Q: The target is a bacterial putative pre-16S rRNA nuclease, and the binder is a 69-residue minibinder.

Target sequence: MTWRRRWLAIDLGDRRVGLAVSDPAGMIASPAGFVERRAGKRPPLTALLAKATELEAEGFIVGLPLDQQGEDTPRAEEARRLAQELTTRTGLPAELVDERFTTAAALRAVQAMEGTTRDRKGDVDALAATILLQHALRSMELRTDTAHGPEARNE

Starting binder sequence: QSLEERLWYLQVIREQFAEDVEEKKPKSPEAARKAGEEAKELMDYAMENNMDVEEVEMRMFDIEDKYLN

Predicted complex (target, then binder):
């Protein structure tokens, strides 16, 4: 199963980038904190690369915040560019995961609407990333399980 | 973090800065010169003092705020 690896999930926010990591077999998601980002700037690629090395990540999951119609938003385009940069710089796979099928986007939306600034350790950011990663791991497992026919083994 | 890793991270930062300069453009020819000088000084300082590469990246954004559109 080529998808089984230690994944680093990245959930882009306005001021923080939430992180989650899986075990080496890609089964259990755990929160991995956050990195700060400068509003209005590209995601902090170097900080993310350093975290990936520290956590021994073997692949990336990047949240893709599409709108309700499934169209790109500015943040989704940012996520696509980040995924490409991560793969280009590391040679590791980077998977974009549609956030509309997770509760991560809802969690972030509620946090933004309440206007709270009291998140001392970035727990909400890391939790959103964990939710995203759990969803991605489940989705990859289901695709692998249902794709094991000869026709699905294309090459 | 090995020296090879640090050099790689610093090169990534340098390349991203160069891309931002090309895309956003300096505010003026003088700003272009100052941005280049400050970026070089930051890179030299970071190497000589084992500055945290995450901090270098954030400092480079400070330089961009000063001098790029």
């Amino acid at each position: 199963m080529t998808w089984r690896r230690r994944w680093l999930a990245i959930d882009l926010g306005d001021r923080r980038v939430g992180l989650a990591v899986s075990d080496p077999a890609g089964m259990i998601a755990s929160p991995a904190g956050f990195v700060e980002r400068r509003a209005g700037k590209r995601p902090p690629l170097t900080a993310l690369l350093a975290k990936a090395t520290e956590l021994e990540a073997e692949g990336f999951i990047v949240g893709l915040p599409l709108d309700q119609q499934g169209e790109d938003t500015p943040r989704a385009e940012e996520a696509r560019r980040l995924a490409q940069e991560l793969t280009t710089r590391t040679g590791l796979p980077a998977e974009l995961v549609d956030e509309r099928f997770t509760t991560a986007a809802a969690l972030r939306a509620v946090q933004a609407m309440e206007g709270t600034t009291r998140d001392r350790k970035g727990d909400v950011d890391a939790l959103a990333a964990t939710i995203l990663l759990q969803h991605a791991l489940r989705s990859m497992e289901l695709r692998t399980d249902t794709a094991h026919g000869p026709e699905a083994r294309n090459e | 973090q090995s020296l090879e890793e640090r050099l790689w991270y610093l090169q990534v930062i340098r390349e991203q800065f160069a891309e931002d300069v090309e895309e956003k453009k300096p505010k003026s020819p003088e700003a272009a010169r100052k941005a280049g000088e400050e970026a070089k000084e930051l890179m030299d300082y970071a190497m000589e003092n084992n500055m945290d590469v995450e901090e270098v990246e954030m400092r480079m954004f400070d330089i961009e705020d000063k001098y790029l559109n």

How does this design sit on the target?

A: All structures and changes in binding described here are computed, not measured. The binder uses helices 1 and 3. On helix 1, Trp8, Tyr9, Val12 and Ile13 cover a patch formed by the target's Leu45, Thr46, Leu49, Ala50 and Arg89, while Gln16 and Asp20 meet target Arg42. On helix 3, Glu57 hydrogen-bonds to the target backbone from Leu45 to Ala47, and Phe61, Asp62 and Asp65 face a basic target loop carrying Arg38, Lys41 and Arg42. Each trial is compared with the reference, the best design so far.

Q: What does the binder replacement Tyr9→Ala do?

A: The modelled interaction gets much weaker. Tyr9 lies against the target's Thr46, Leu49 and Ala50 and hydrogen-bonds to Thr53. With alanine, the binder cannot be placed reliably, probably because a methyl group covers too little of that patch.

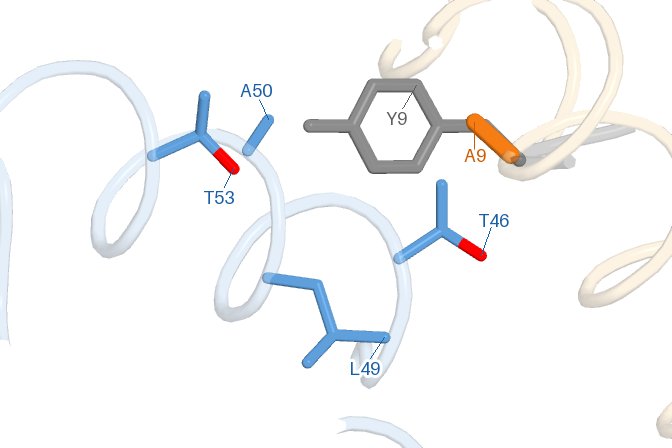
Tyr9→Ala beside target Thr46, Leu49, Ala50 and Thr53, with the old side chain gray, the new one orange and target residues blue. These views use one predicted model apiece and draw its polar contacts as dashes; the text follows the consensus of the predictions, so the two can differ.

Q: And Gln16→Asn, further along helix 1?

A: Predicted binding weakens. Glutamine hydrogen-bonds to target Arg42 and rests against both it and Leu45. Asparagine only touches Arg42, suggesting that the same amide on a shorter arm lacks the reach.

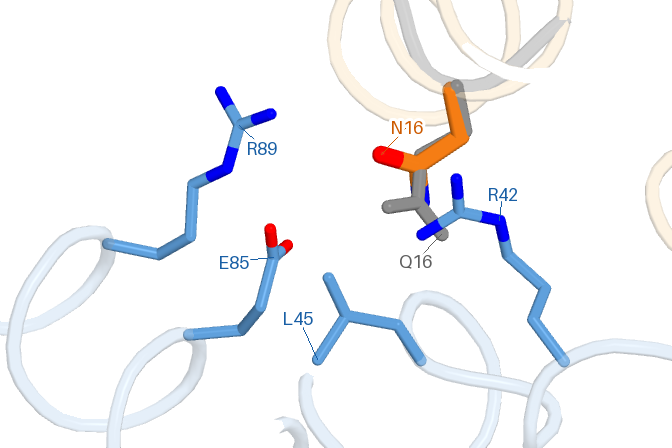
Gln16→Asn with target Arg42, Leu45, Glu85 and Arg89.

Q: What about Glu15→Tyr together with Met58→Trp?

A: This pair makes the modelled interaction far weaker. In the reference, Glu15 forms a salt bridge with target Arg89, and Met58 grazes target Glu36 and Arg38. The variant has no dependable placement; lost charge, added bulk or both could be responsible.

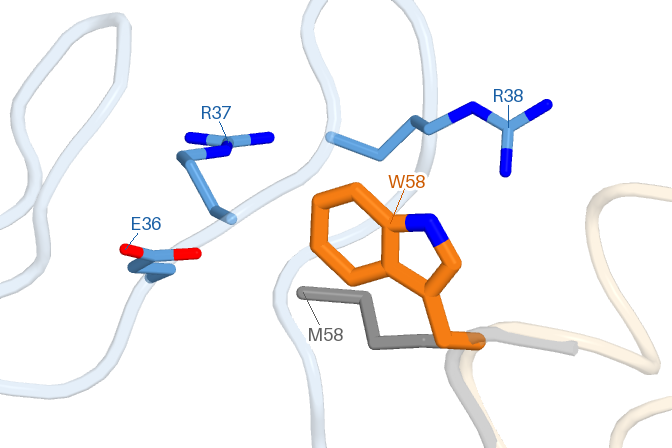
Met58→Trp near target Glu36, Arg37 and Arg38.

Q: How does Tyr9→Leu with Glu55→Lys fare?

A: The modelled interaction gets stronger, and both replacements enter the reference. Leu9 still covers the target's Thr46, Leu49 and Ala50. The hydrogen bond to target Thr53 goes, and binder Glu5 now touches that residue. Nonpolar coverage thus seems to matter more than tyrosine's hydroxyl. Position 55, on helix 3, has no lasting target contact either way, but the trial cannot separate the two contributions.

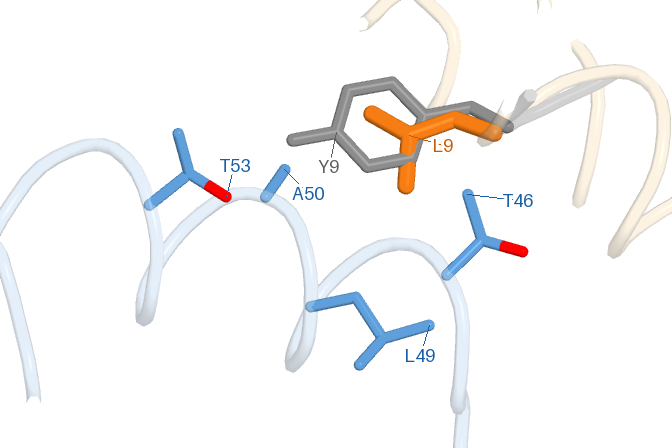
Tyr9→Leu with target Thr46, Leu49, Ala50 and Thr53.

Q: What follows from Glu64→Asp on helix 3?

A: A much weaker interaction is predicted. In this reference, Glu64 makes a salt bridge with target Lys41. Aspartate keeps the charge, yet no trustworthy complex emerges. Shorter reach may contribute, though that contact hardly explains so large a loss.

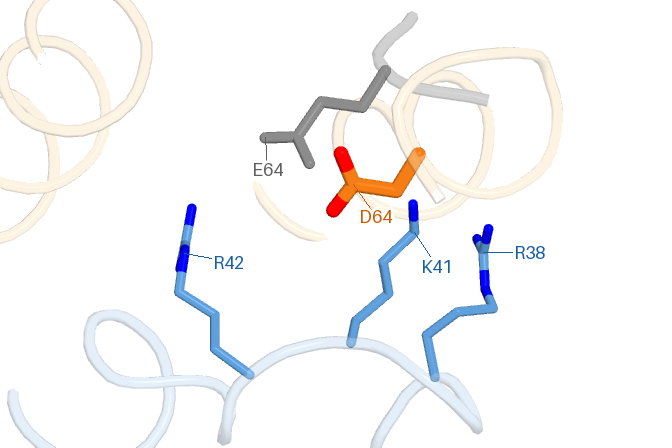
Glu64→Asp laid onto the reference pose, near target Arg38, Lys41 and Arg42.

Q: And Gln16→Arg with Phe61→His?

A: Computed binding becomes far weaker. Arg16 gains a salt bridge to target Glu85 and a hydrogen bond to the Pro43 backbone, but brings positive charge close to target Arg42. His61 keeps phenylalanine's contacts with target Arg38 and Lys41 while losing Arg42, which also trades a salt bridge with binder Glu57 for one with Glu19. Disturbance around Arg42 plausibly outweighs the gains.

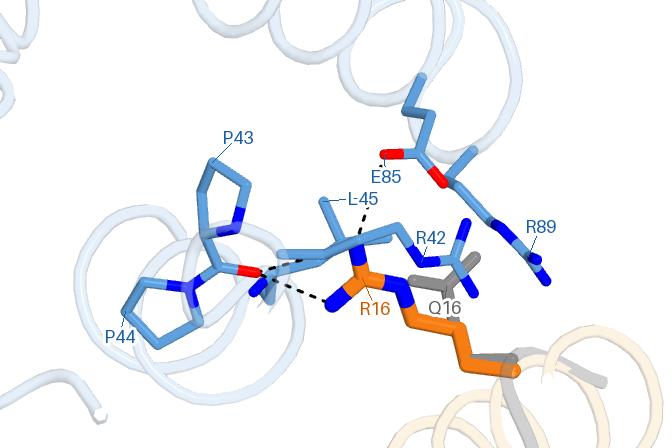
Gln16→Arg with target Arg42, Pro43, Leu45 and Glu85.

Q: What happens with Asp20→Asn and Asp62→Asn?

A: The interaction weakens in the model. Asp20's salt bridge to target Arg42 becomes simple packing, and Asp62's to target Arg38 becomes a hydrogen bond. Arg42 also loses its packing with binder Gln16 and its bridge to Glu57, though it gains one to Glu64. The basic loop appears to prefer an acid at one or both replaced positions.

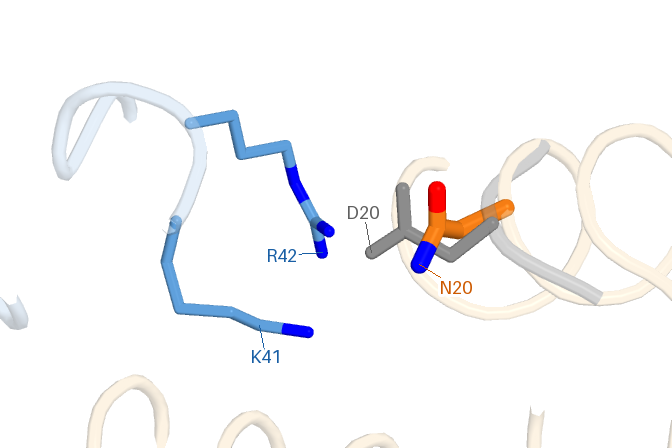
Asp20→Asn beside target Lys41 and Arg42.

Q: How about Glu5→Asn with Glu54→Asn?

A: The modelled interaction is essentially unchanged, so the reference stays. Asn5 touches target Thr53 and Asn54 touches target Ala47, just as the glutamates do. Neither contact seems to need a charge.

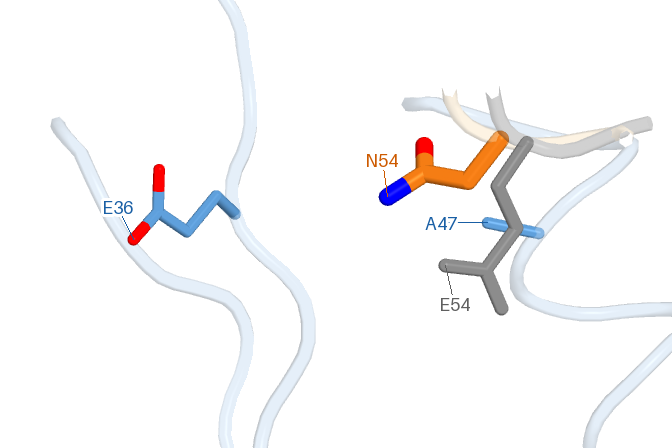
Glu54→Asn with target Glu36 and Ala47.

Q: What do Phe61→Tyr and Asp62→Thr do?

A: They greatly weaken predicted binding. Tyr61 stays against target Arg38 and Lys41 but exchanges packing on Arg42 for a hydrogen bond to its backbone. Thr62 offers Arg38 a hydrogen bond in place of a salt bridge. Target Arg42 also loses its hydrogen bond with binder Gln16 and its bridge with Glu57, while pairing with Glu19. The new polar contacts apparently fail to compensate.

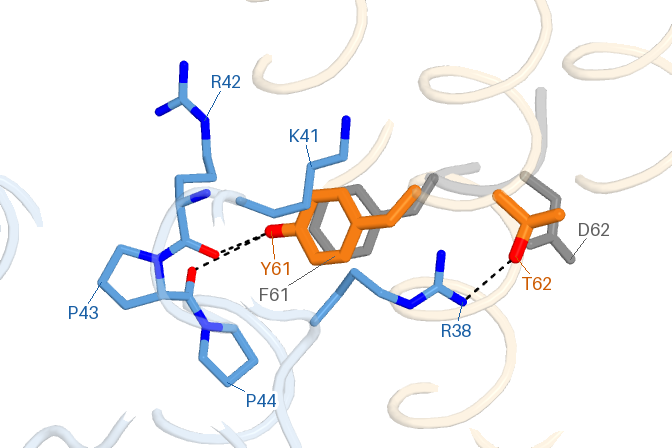
Phe61→Tyr and Asp62→Thr with target Arg38, Lys41 and Arg42.

Q: And Glu57→Met with Met58→Glu?

A: The modelled interaction is far weaker, with no reliable binding arrangement. In the reference, Glu57 pairs with target Arg42 and hydrogen-bonds to the Thr46 side chain and the backbone of Leu45, Thr46 and Ala47. These begin a target helix, where exposed backbone NH groups suit a carboxylate. Methionine probably cannot supply that cap. Met58 only brushes the target, and its replacement's share is unclear.

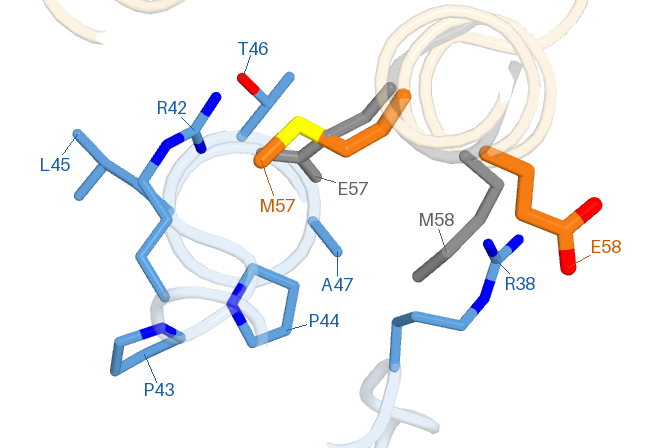
Glu57→Met and Met58→Glu laid onto the reference pose, with target Arg38, Arg42 and Pro44 to Ala47.

Q: What comes of Glu54→Asp with Glu57→Ala?

A: Binding is predicted to be much weaker, and the binder's position becomes uncertain. Aspartate shortens the side chain resting on target Ala47, while alanine removes the carboxylate capping the target helix. Since position 54 accepts asparagine in an earlier pair, the missing cap is the likelier cause.

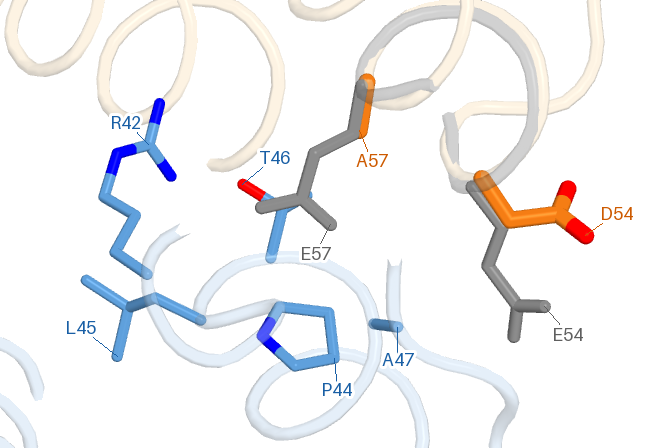
Glu54→Asp and Glu57→Ala laid onto the reference pose, with target Arg42 and Pro44 to Ala47.

Q: What about Glu48→Lys with Asp65→Thr?

A: These strengthen the modelled interaction, and both are carried forward. Position 48, on helix 2, makes no persistent target contact before or after. Asp65's salt bridges to target Arg38 and Lys41 give way to a Thr65 hydrogen bond with Lys41. Binder Met58 settles against Arg38, and Glu57 loses its bridge to target Arg42. These contacts do not readily explain the gain, and neither replacement can be credited alone.

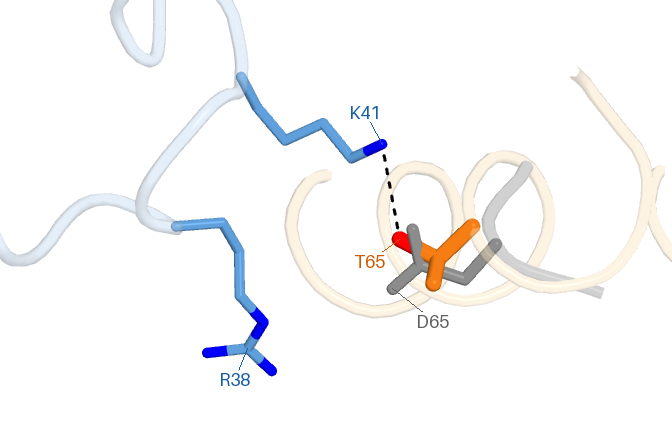
Asp65→Thr beside target Arg38 and Lys41.

Q: How do Gln16→Glu and Thr65→Ser fare?

A: The computed interaction weakens sharply, leaving no credible pose. In the reference, Gln16 hydrogen-bonds to target Arg42, and Thr65 to target Lys41. Glutamate might seem suited to arginine, but it would also put charge beside nonpolar target Leu45. That, or the loss of threonine's methyl group, may be costly.

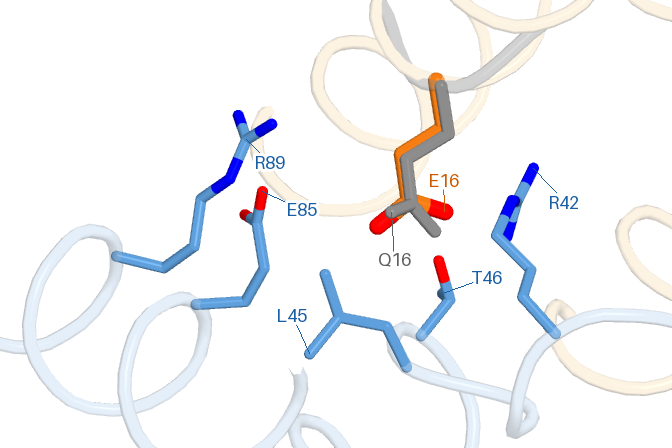
Gln16→Glu laid onto the reference pose, with target Arg42, Leu45 and Glu85.

Q: And Gln16→Ala with Glu54→Leu?

A: Much weaker binding is predicted, without a dependable placement. Alanine lacks the amide and length with which Gln16 reaches target Arg42 and Leu45, consistent with the loss from asparagine there. Leucine, replacing the glutamate against target Ala47, may also contribute.

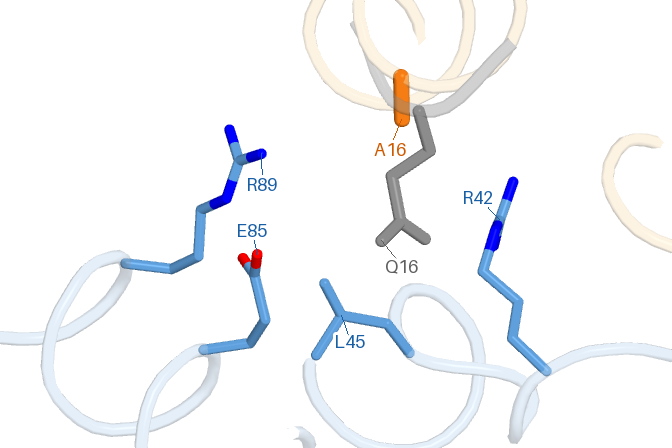
Gln16→Ala with target Arg42, Leu45, Glu85 and Arg89.

Q: What does Ile13→Met do on helix 1?

A: The modelled interaction grows stronger, making this the new reference. Both side chains lie against target Thr46. Elsewhere, binder Phe61 gains contact with target Pro44, while Val12 loses target Leu45. Flexible, unbranched methionine may let the helices seat more favorably.

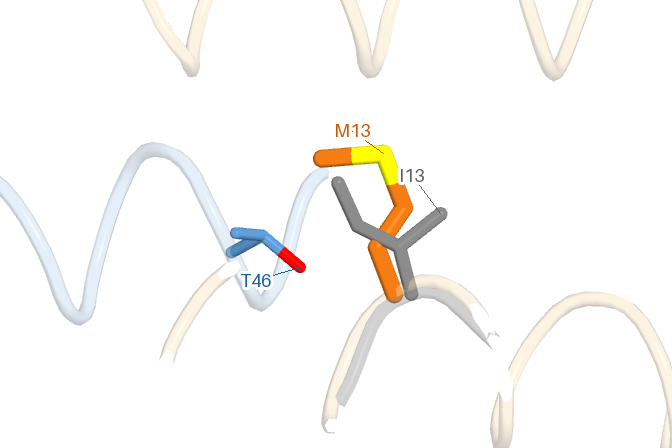
Ile13→Met beside target Thr46.

Q: What happens with Glu57→Lys and Thr65→Glu?

A: The interaction becomes far weaker in the model, and no convincing complex forms. Lysine would bring positive charge to the start of the target helix, where Glu57 accepts backbone hydrogen bonds. That mismatch is the likely problem, although replacing Thr65, the partner of target Lys41, could matter too.

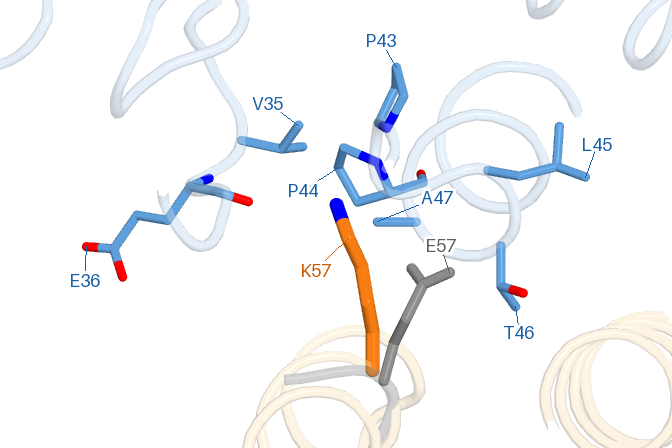
Glu57→Lys laid onto the reference pose, with target Pro44, Leu45, Thr46 and Ala47.

Q: How about Leu9→Arg with Glu15→Ile?

A: Predicted binding gets much weaker, and the pose is unresolved. Arginine puts a charge where leucine covers target Thr46, Leu49 and Ala50, and isoleucine cannot keep Glu15's salt bridge to target Arg89. Either could account for the loss.

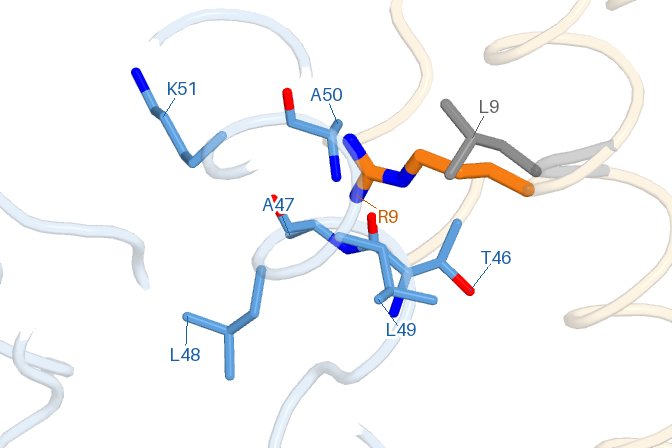
Leu9→Arg laid onto the reference pose, with target Thr46, Leu49 and Ala50.

Q: And Met13→His with Glu64→Lys?

A: The result is a far weaker modelled interaction, with no reliable placement. Histidine is more polar and rigid than the methionine resting on target Thr46. Glu64 only skims target Lys41 in this reference, but lysine there could be repelled by the basic loop. Their effects cannot be separated.

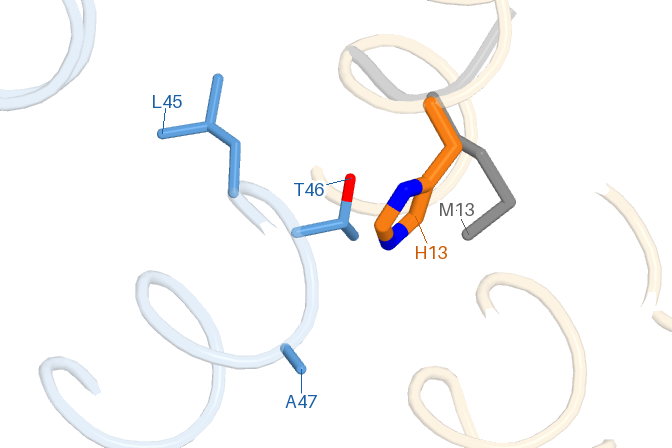
Met13→His laid onto the reference pose, with target Leu45, Thr46 and Ala47.

Q: Which design is best overall?

A: It is the one carrying Tyr9→Leu, Ile13→Met, Glu48→Lys, Glu55→Lys and Asp65→Thr. Its modelled interaction is far stronger than the starting design's, and its interface is predicted with confidence.

Final binder sequence: QSLEERLWLLQVMREQFAEDVEEKKPKSPEAARKAGEEAKELMDYAMKNNMDVEKVEMRMFDIETKYLN

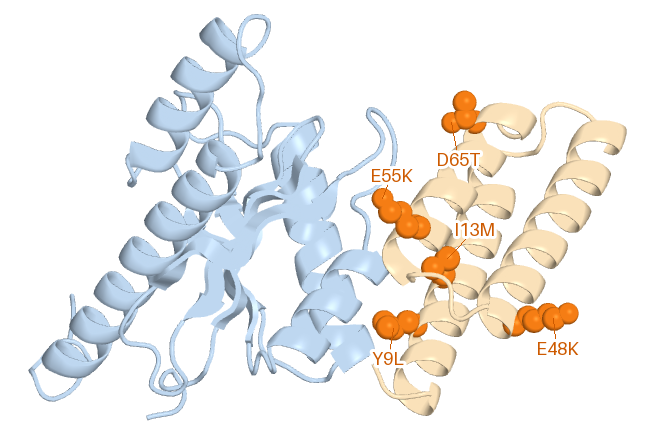
The final complex, with the target pale blue, the binder pale orange and side chains that differ from the start as orange spheres.

Q: What does this target want from a binder?

A: The predictions favor nonpolar coverage around target Thr46, Leu49 and Ala50, supplied by binder Trp8, Leu9, Val12 and Met13, with Glu15 pairing with target Arg89 alongside. They favor glutamine at binder position 16, neutral and long enough to reach target Arg42 and Leu45. They also favor Glu57 as a cap for the target helix: every variant lacking it fares far worse, though each carries another replacement too.

Along the target's basic loop, the preferred binder residues are Phe61 for packing, Asp20 and Asp62 for salt bridges, and glutamate over aspartate at 64. Not every acid is needed, since neutral Thr65 belongs to the best design and positions 5 and 54 tolerate asparagine. The predictions argue against a tiny or charged side chain at 9, shortening or charging 16, losing the carboxylate at 57, and trading the packing at 61 and charges at 20 and 62 for neutral polar contacts.